Substitutions in a nanobody modelled against flagellar protein FlgN

Target, FlgN from Chromobacteriaceae: MDRKQLYRQLFATVGGDLSDYPRLSALLEQQFRAALAHDAAALERCAAEIAALCDKLERSRRERLSLVESLLPAGAERSMAEVLKVLPQALREQGEAHWQRLRALIADCRERNLRNGQLLQERRQLLQRVLEGESDVYAAQ

Starting nanobody, numbered sequentially rather than by an antibody scheme: QVQLQESGGGLVQPGGSLRLSCAASGTLENIIFLGWYRQAPGKERELVASINSFGITNYAESVEGRFTISRDNVKNTLYLQMNSLKPEDTAMYYCRDLIEDSWGQGTQVTVSS

Predicted complex (target, then binder):
Amino acid sequence: MDRKQLYRQLFATVGGDLSDYPRLSALLEQQFRAALAHDAAALERCAAEIAALCDKLERSRRERLSLVESLLPAGAERSMAEVLKVLPQALREQGEAHWQRLRALIADCRERNLRNGQLLQERRQLLQRVLEGESDVYAAQ
Amino acid sequence: QVQLQESGGGLVQPGGSLRLSCAASGTLENIIFLGWYRQAPGKERELVASINSFGITNYAESVEGRFTISRDNVKNTLYLQMNSLKPEDTAMYYCRDLIEDSWGQGTQVTVSS
């Protein structure tokens, strides 16, 4: 596969992610609101949509890693930063801009996911303590 | 090997509007980075606006708020809507596939009172 085709595939993954991460952010906000409202049906729908989108994003990430490996010499650090350094100037400028935007969207989604996970984990931990307290044998304290 | 052809240039007065078109011979959807560049007399070609295959746009500061880049994947056409035109927008305008590094032949825009 020639280098221009590798560039196309690489930046298709970045462009696709730039389209998908705003949707993930919206789903994470919906999940937050559903958790606060104790809306179990909405939580179930959000979980299904988030899982599907995460599967798509994970496939995109794996494809990008393979493309990065193909674009760099053996032994080089396998990163988008290294790939961007070897691009022609006009393409590098656009690629850097798009990559920076993607990193910002990922960071936003990560923060939202941590917020939601903490909220949901606290409820899950409480339930788990109640269920463990009803074991066959209560531990002597 | 996408071939690009610009059209829609012309002579307009300051404050006027023009819409440039760039027809692609291949499937526009497969072109990841498309851009409009311009070259004024005696100057280097400069990026005016770019759009990726997912609709994400960038603009030069000198045109932001006045120019709008868009693409129509059904018509295989890239557009540049230019509003509030100024004499300094006078240039030959080119459409470019950034990955193939291929250019159209250009269309002249002249803004003159």

All structures and outcomes described here are computed predictions, and none has been checked by experiment.

The first candidate carries I56F+T57K in CDR2, where I56 packs against target L18 and R101 and T57 only grazes R101. The pair is predicted to be tolerated without clear gain, so the starting sequence remains the working design. F56 adds target H98 to its neighbors, while K57 makes no lasting contact.

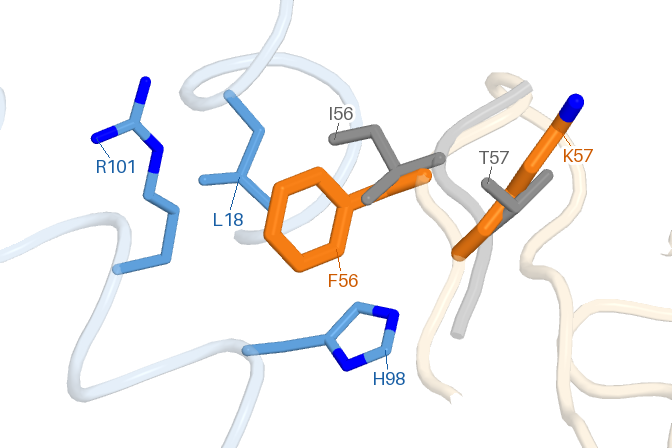
I56F+T57K beside target L18, H98 and R101, with old side chains gray, new ones orange and target residues blue. The close-ups each come from a single predicted structure, whose polar contacts are dashed; the text counts only contacts that most of the models share.

In S50T+I99E, CDR2 residue S50 starts out hydrogen-bonded to target Q94, and CDR3 residue I99 lies against target K4, Y7, R8 and L91. This is a far poorer predicted binder, with no reliable placement on the target. Burying a carboxylate against Y7 and L91 may be costly, although the branched threonine could also contribute.

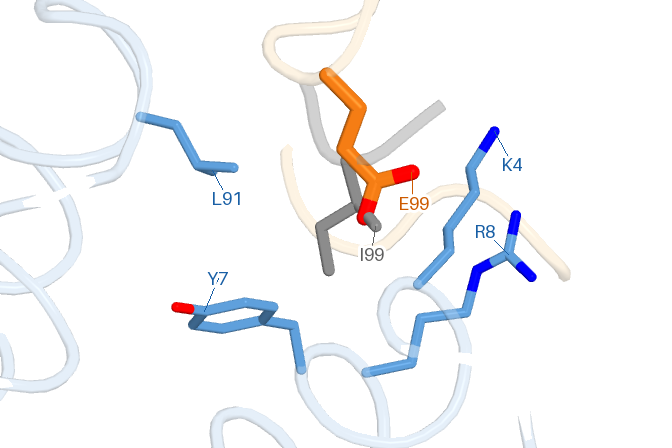
I99E with target K4, Y7, R8 and L91.

F54G+N58Y alters CDR2, where F54 covers target G15 and G16 and N58 hydrogen-bonds to target Q94. The combination is predicted to be severely damaging, and the complex becomes uncertain. Glycine may loosen the loop, or tyrosine may crowd the target helix.

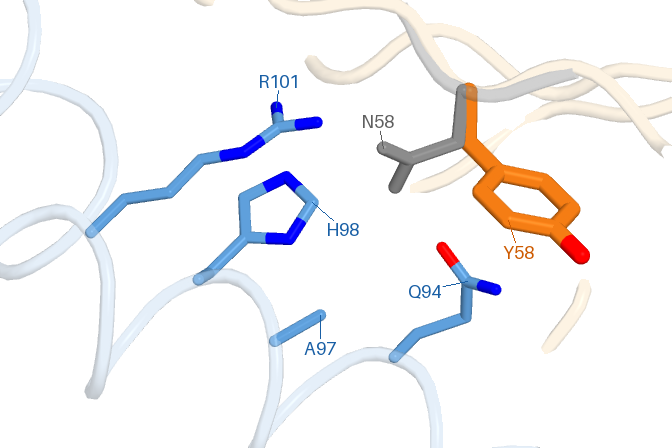
N58Y, laid onto the earlier pose, with target Q94, A97, H98 and R101.

L98Y+E100Y changes CDR3. L98 rests on target Q94, while E100 forms a backbone hydrogen bond to target K4 and a salt bridge with R8. A much poorer predicted binder results, without a dependable binding mode. Both the added bulk and the lost negative charge are plausible causes.

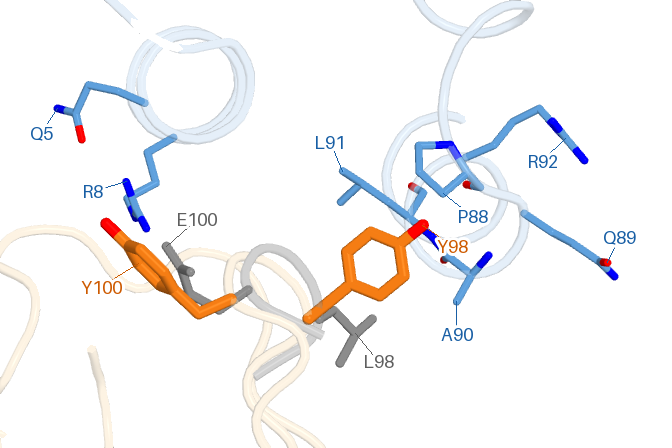
L98Y+E100Y, laid onto the earlier pose, with target Q5, R8 and P88 through R92.

I99Y alone replaces the isoleucine that meets target K4, Y7, R8 and L91. It is predicted to be advantageous and enters the working design. Y99 keeps to K4 and L91, binder L98 now reaches L91, and S50 packs against target Q94. E100 loses its backbone bond and moves its salt bridge from R8 to K4. The gain may come from this repacking rather than from the ring's own contacts.

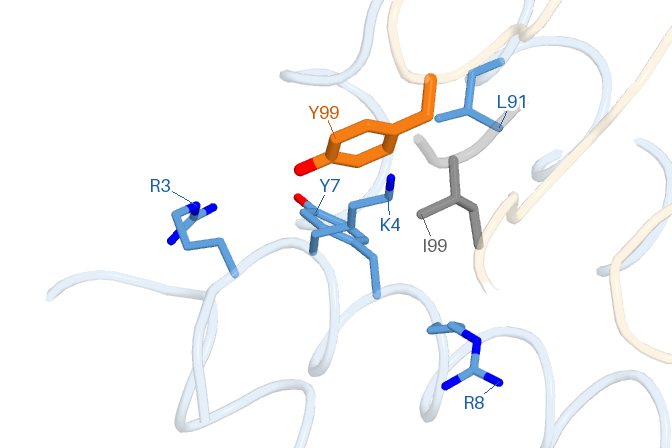
I99Y with target R3, K4, Y7, R8 and L91.

R96K exchanges a CDR3 arginine that only brushes target A90. Although the charge is conserved, the substitution is predicted to be highly damaging, and no convincing complex forms. So marginal a contact does not explain this; the arginine may help to shape the loop.

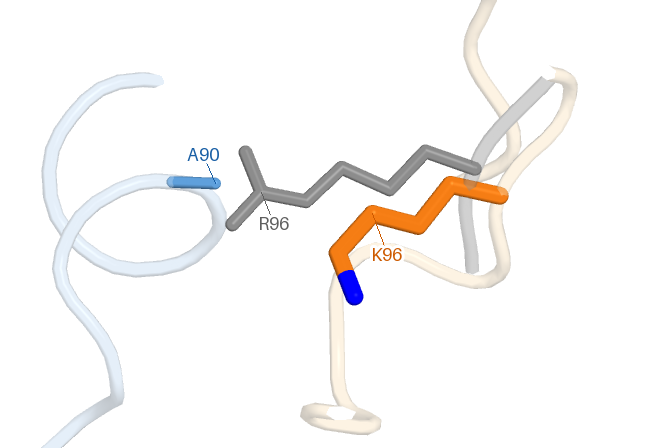
R96K with target A90.

S50A+T57W acts on S50, which packs against and hydrogen-bonds to target Q94, and on T57, which now has a backbone hydrogen bond to target R101. The candidate is a poorer predicted binder. A50 retains only the packing and W57 scarcely reaches R101, while binder N52 leaves target H98 and I56 leaves L18. CDR2 appears to sit less snugly, through either substitution or both.

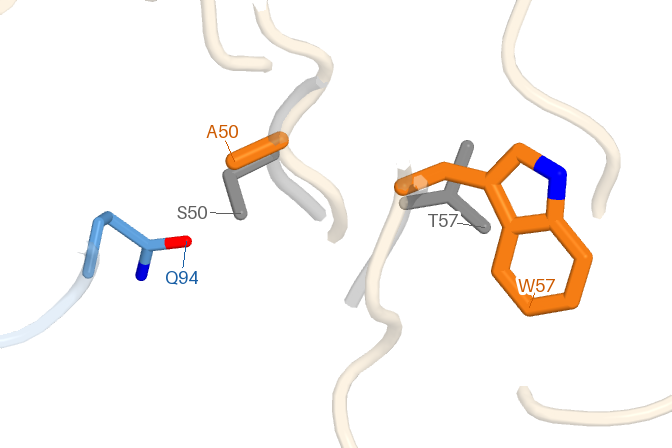
S50A+T57W with target Q94.

F33K+F54S replaces two aromatic residues: F33 of CDR1, set among target F11, L91, Q94 and H98, and F54, over target G15 and G16. The predicted damage is large, and the nanobody finds no settled position. A lysine in the largely hydrophobic site of F33 is a likely cause, but it is not separated from F54S.

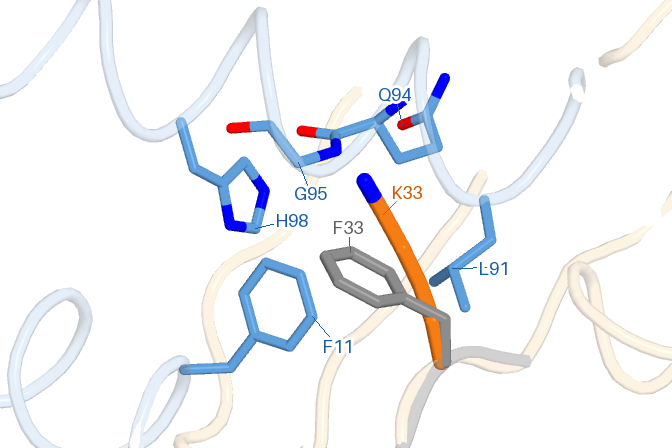
F33K, laid onto the earlier pose, with target F11, L91, Q94, G95 and H98.

F54N by itself removes the ring lying over target G15 and G16. This gives a better predicted binder, which becomes the working design. N54 packs against target A12 and G15, although binder N52 loses its hydrogen bond to H98. A compact polar residue may suit the exposed backbone around these glycines, and the earlier losses with G54 and S54 need not reflect any requirement for a ring.

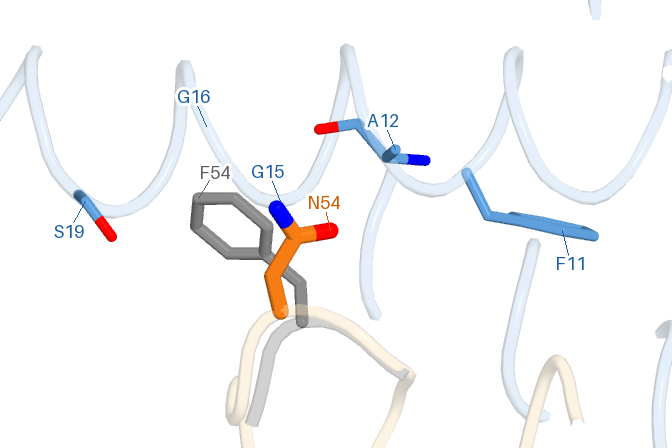
F54N with target F11, A12, G15, G16 and S19.

E100D shortens the side chain that forms a salt bridge with target K4. The change is predicted to be strongly damaging. D100 has no persistent target contact, and new hydrogen bonds from binder N52 and N58 to target H98 do not compensate. Aspartate probably cannot reach the basic partner.

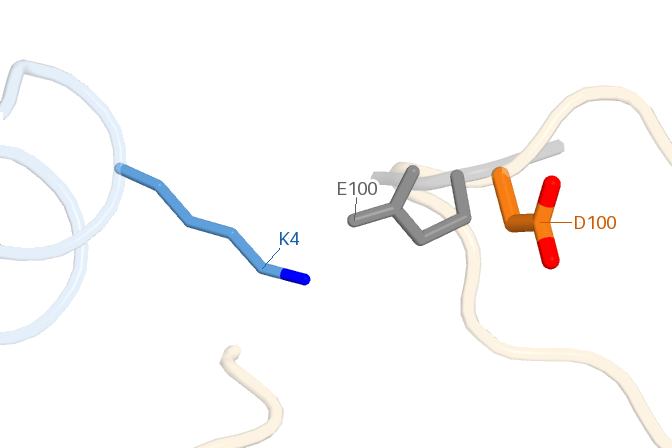
E100D with target K4.

S50H+Y99I enlarges the residue bonded to target Q94 and restores isoleucine where Y99 touches target K4 and L91. The candidate is a far poorer predicted binder. H50 still bonds to Q94 and I99 regains target Y7 and R8, but the nanobody shifts. The contacts do not explain the loss, though histidine may be too bulky here.

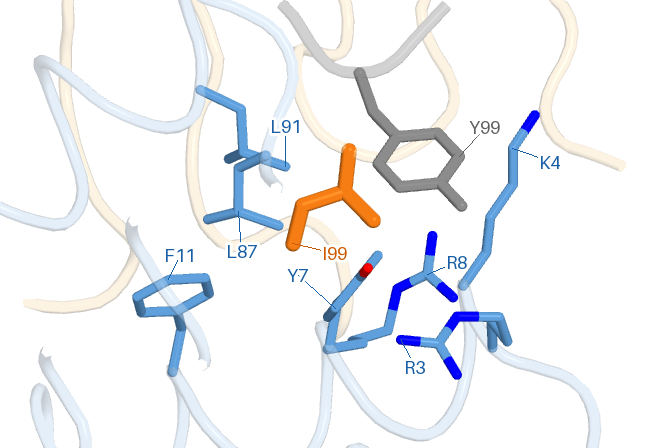
Y99I with target R3, K4, Y7, R8, F11, L87 and L91.

N30D places a charge on a CDR1 residue at the fringe of target K4 and R8. It is predicted to be tolerated, with no real change, and is not adopted. D30 remains equally peripheral, probably too distant to profit from the positive charges.

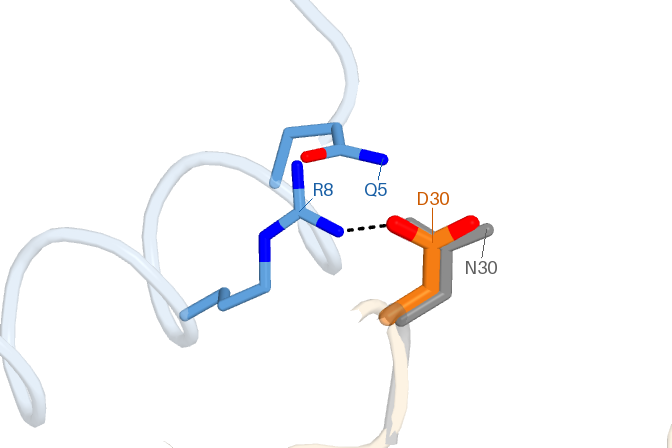
N30D with target Q5 and R8.

N52S+Y99I shortens the CDR2 residue packed against target H98 and again replaces the tyrosine on target K4 and L91. Together the substitutions are predicted to be advantageous, and both pass into the working design. The nanobody shifts so that S52 hydrogen-bonds to H98, I99 meets K4, Y7, R8 and L91, and N54 bonds to the backbone of target G15 and packs against L18. Serine may let CDR2 settle closer, but this pair does not apportion the credit.

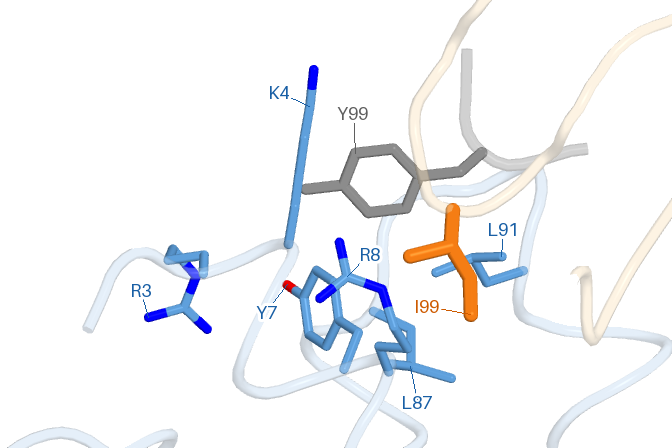
Y99I with target R3, K4, Y7, R8, L87 and L91.

I56W enlarges a residue that now packs against target H98 and R101 and makes a backbone hydrogen bond to Q94. A large predicted loss follows. W56 adds target A97, but the backbone bond disappears and binder N54 leaves target L18. Phenylalanine was tolerated in an earlier setting, so the larger indole, or the new seating of CDR2, may be the difficulty.

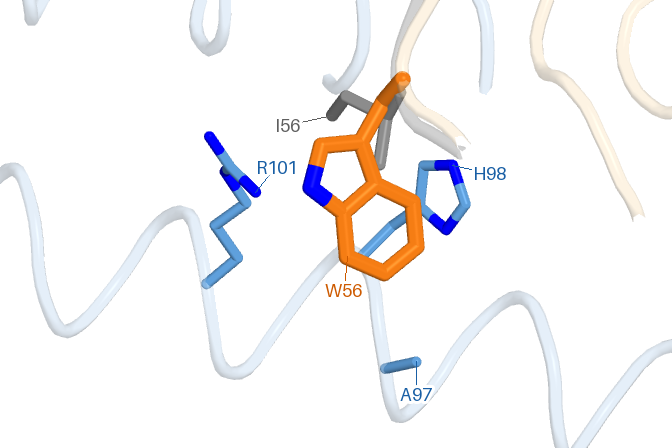
I56W, with the old binder laid onto the new pose, beside target A97, H98 and R101.

I56V+I99Y trims the same isoleucine, on target Q94, H98 and R101, and returns tyrosine to the site on target K4, Y7, R8 and L91. This is a much poorer predicted binder. The nanobody moves, V56 touches only G15 and H98 of the target, and the S52–H98 and N54–G15 hydrogen bonds break. Valine may be too short, or Y99 may favor an orientation that does not suit S52.

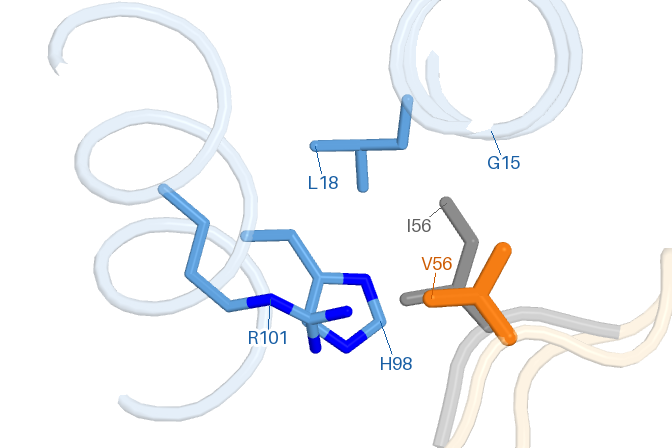
I56V, with the old binder laid onto the new pose, beside target G15, L18, H98 and R101.

F33G deletes the ring held among target F11, L91, Q94 and H98. The substitution is predicted to be severely damaging, leaving no trustworthy complex. As a single change, it supports the inference that this ring is a hydrophobic anchor.

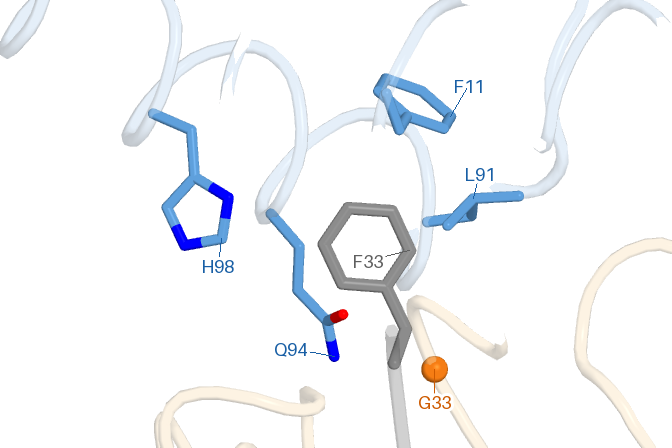
F33G with target F11, L91, Q94 and H98.

S52N restores asparagine in place of the serine bonded to target H98. The reversion is a far poorer predicted binder. N52 merely packs against H98, binder N54 loses target G15 and L18, and I56 loses its backbone bond to Q94, despite some new contacts nearby. This isolates the value of serine alongside I99, probably because its short hydroxyl lets the whole loop seat.

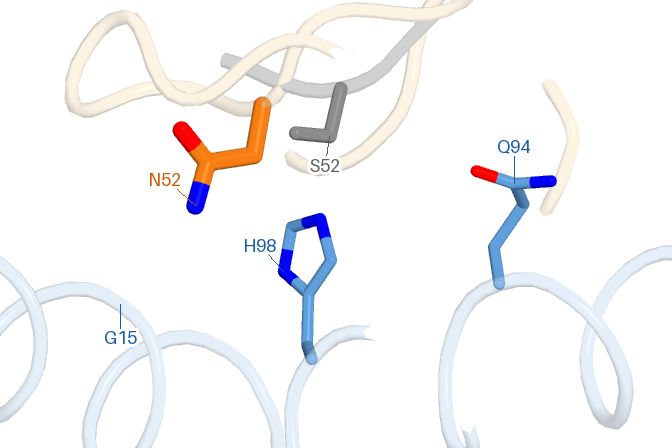
S52N with target G15, Q94 and H98.

S52R puts a long, positively charged side chain at the same contact with target H98. It is predicted to be highly damaging, and the model cannot place the nanobody with confidence. Crowding is likely, perhaps with repulsion from target R101.

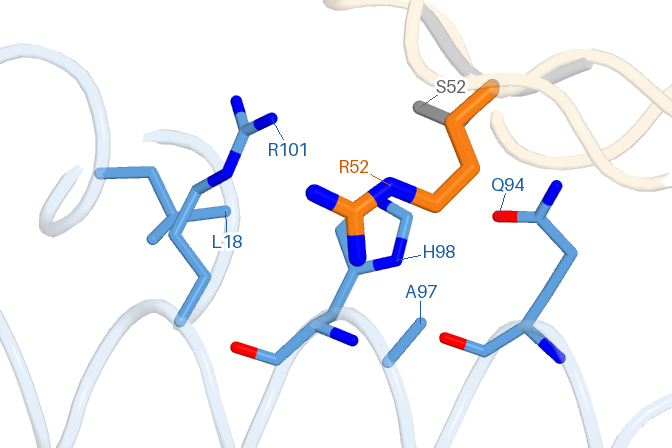
S52R, laid onto the earlier pose, with target L18, Q94, A97, H98 and R101.

The best design overall differs from the start by N52S+F54N. It is a far better predicted binder, and its interface is modelled with confidence.

Final nanobody: QVQLQESGGGLVQPGGSLRLSCAASGTLENIIFLGWYRQAPGKERELVASISSNGITNYAESVEGRFTISRDNVKNTLYLQMNSLKPEDTAMYYCRDLIEDSWGQGTQVTVSS

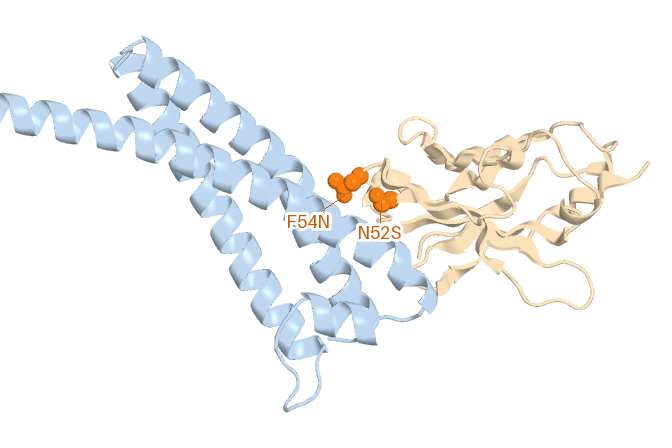
The final complex, with the target pale blue, the nanobody pale orange and side chains that differ from the start as orange spheres.

On this helical face of FlgN, the predictions favor a hydrophobic center: binder F33 against target F11, L91, Q94 and H98, flanked by I32 on R8, F11 and A12 and by I99 on K4, Y7, R8 and L91. Tyrosine at 99 helps in the starting context, but isoleucine is the residue retained with S52. In CDR2 they favor compact polar residues, with S50 bonded to target Q94, S52 to H98 and N54 to the G15 backbone, beside a medium-sized I56 against H98 and R101. Binder position 100 is best served by glutamate, which can reach target K4 or R8, and R96 is best kept despite its slight contact. The predictions argue against removing the ring at 33, lengthening 52, placing tryptophan at 56 or shortening 100. Less certainly, since these appear only in pairs, they disfavor charge at 33 or 99 and larger residues at 50.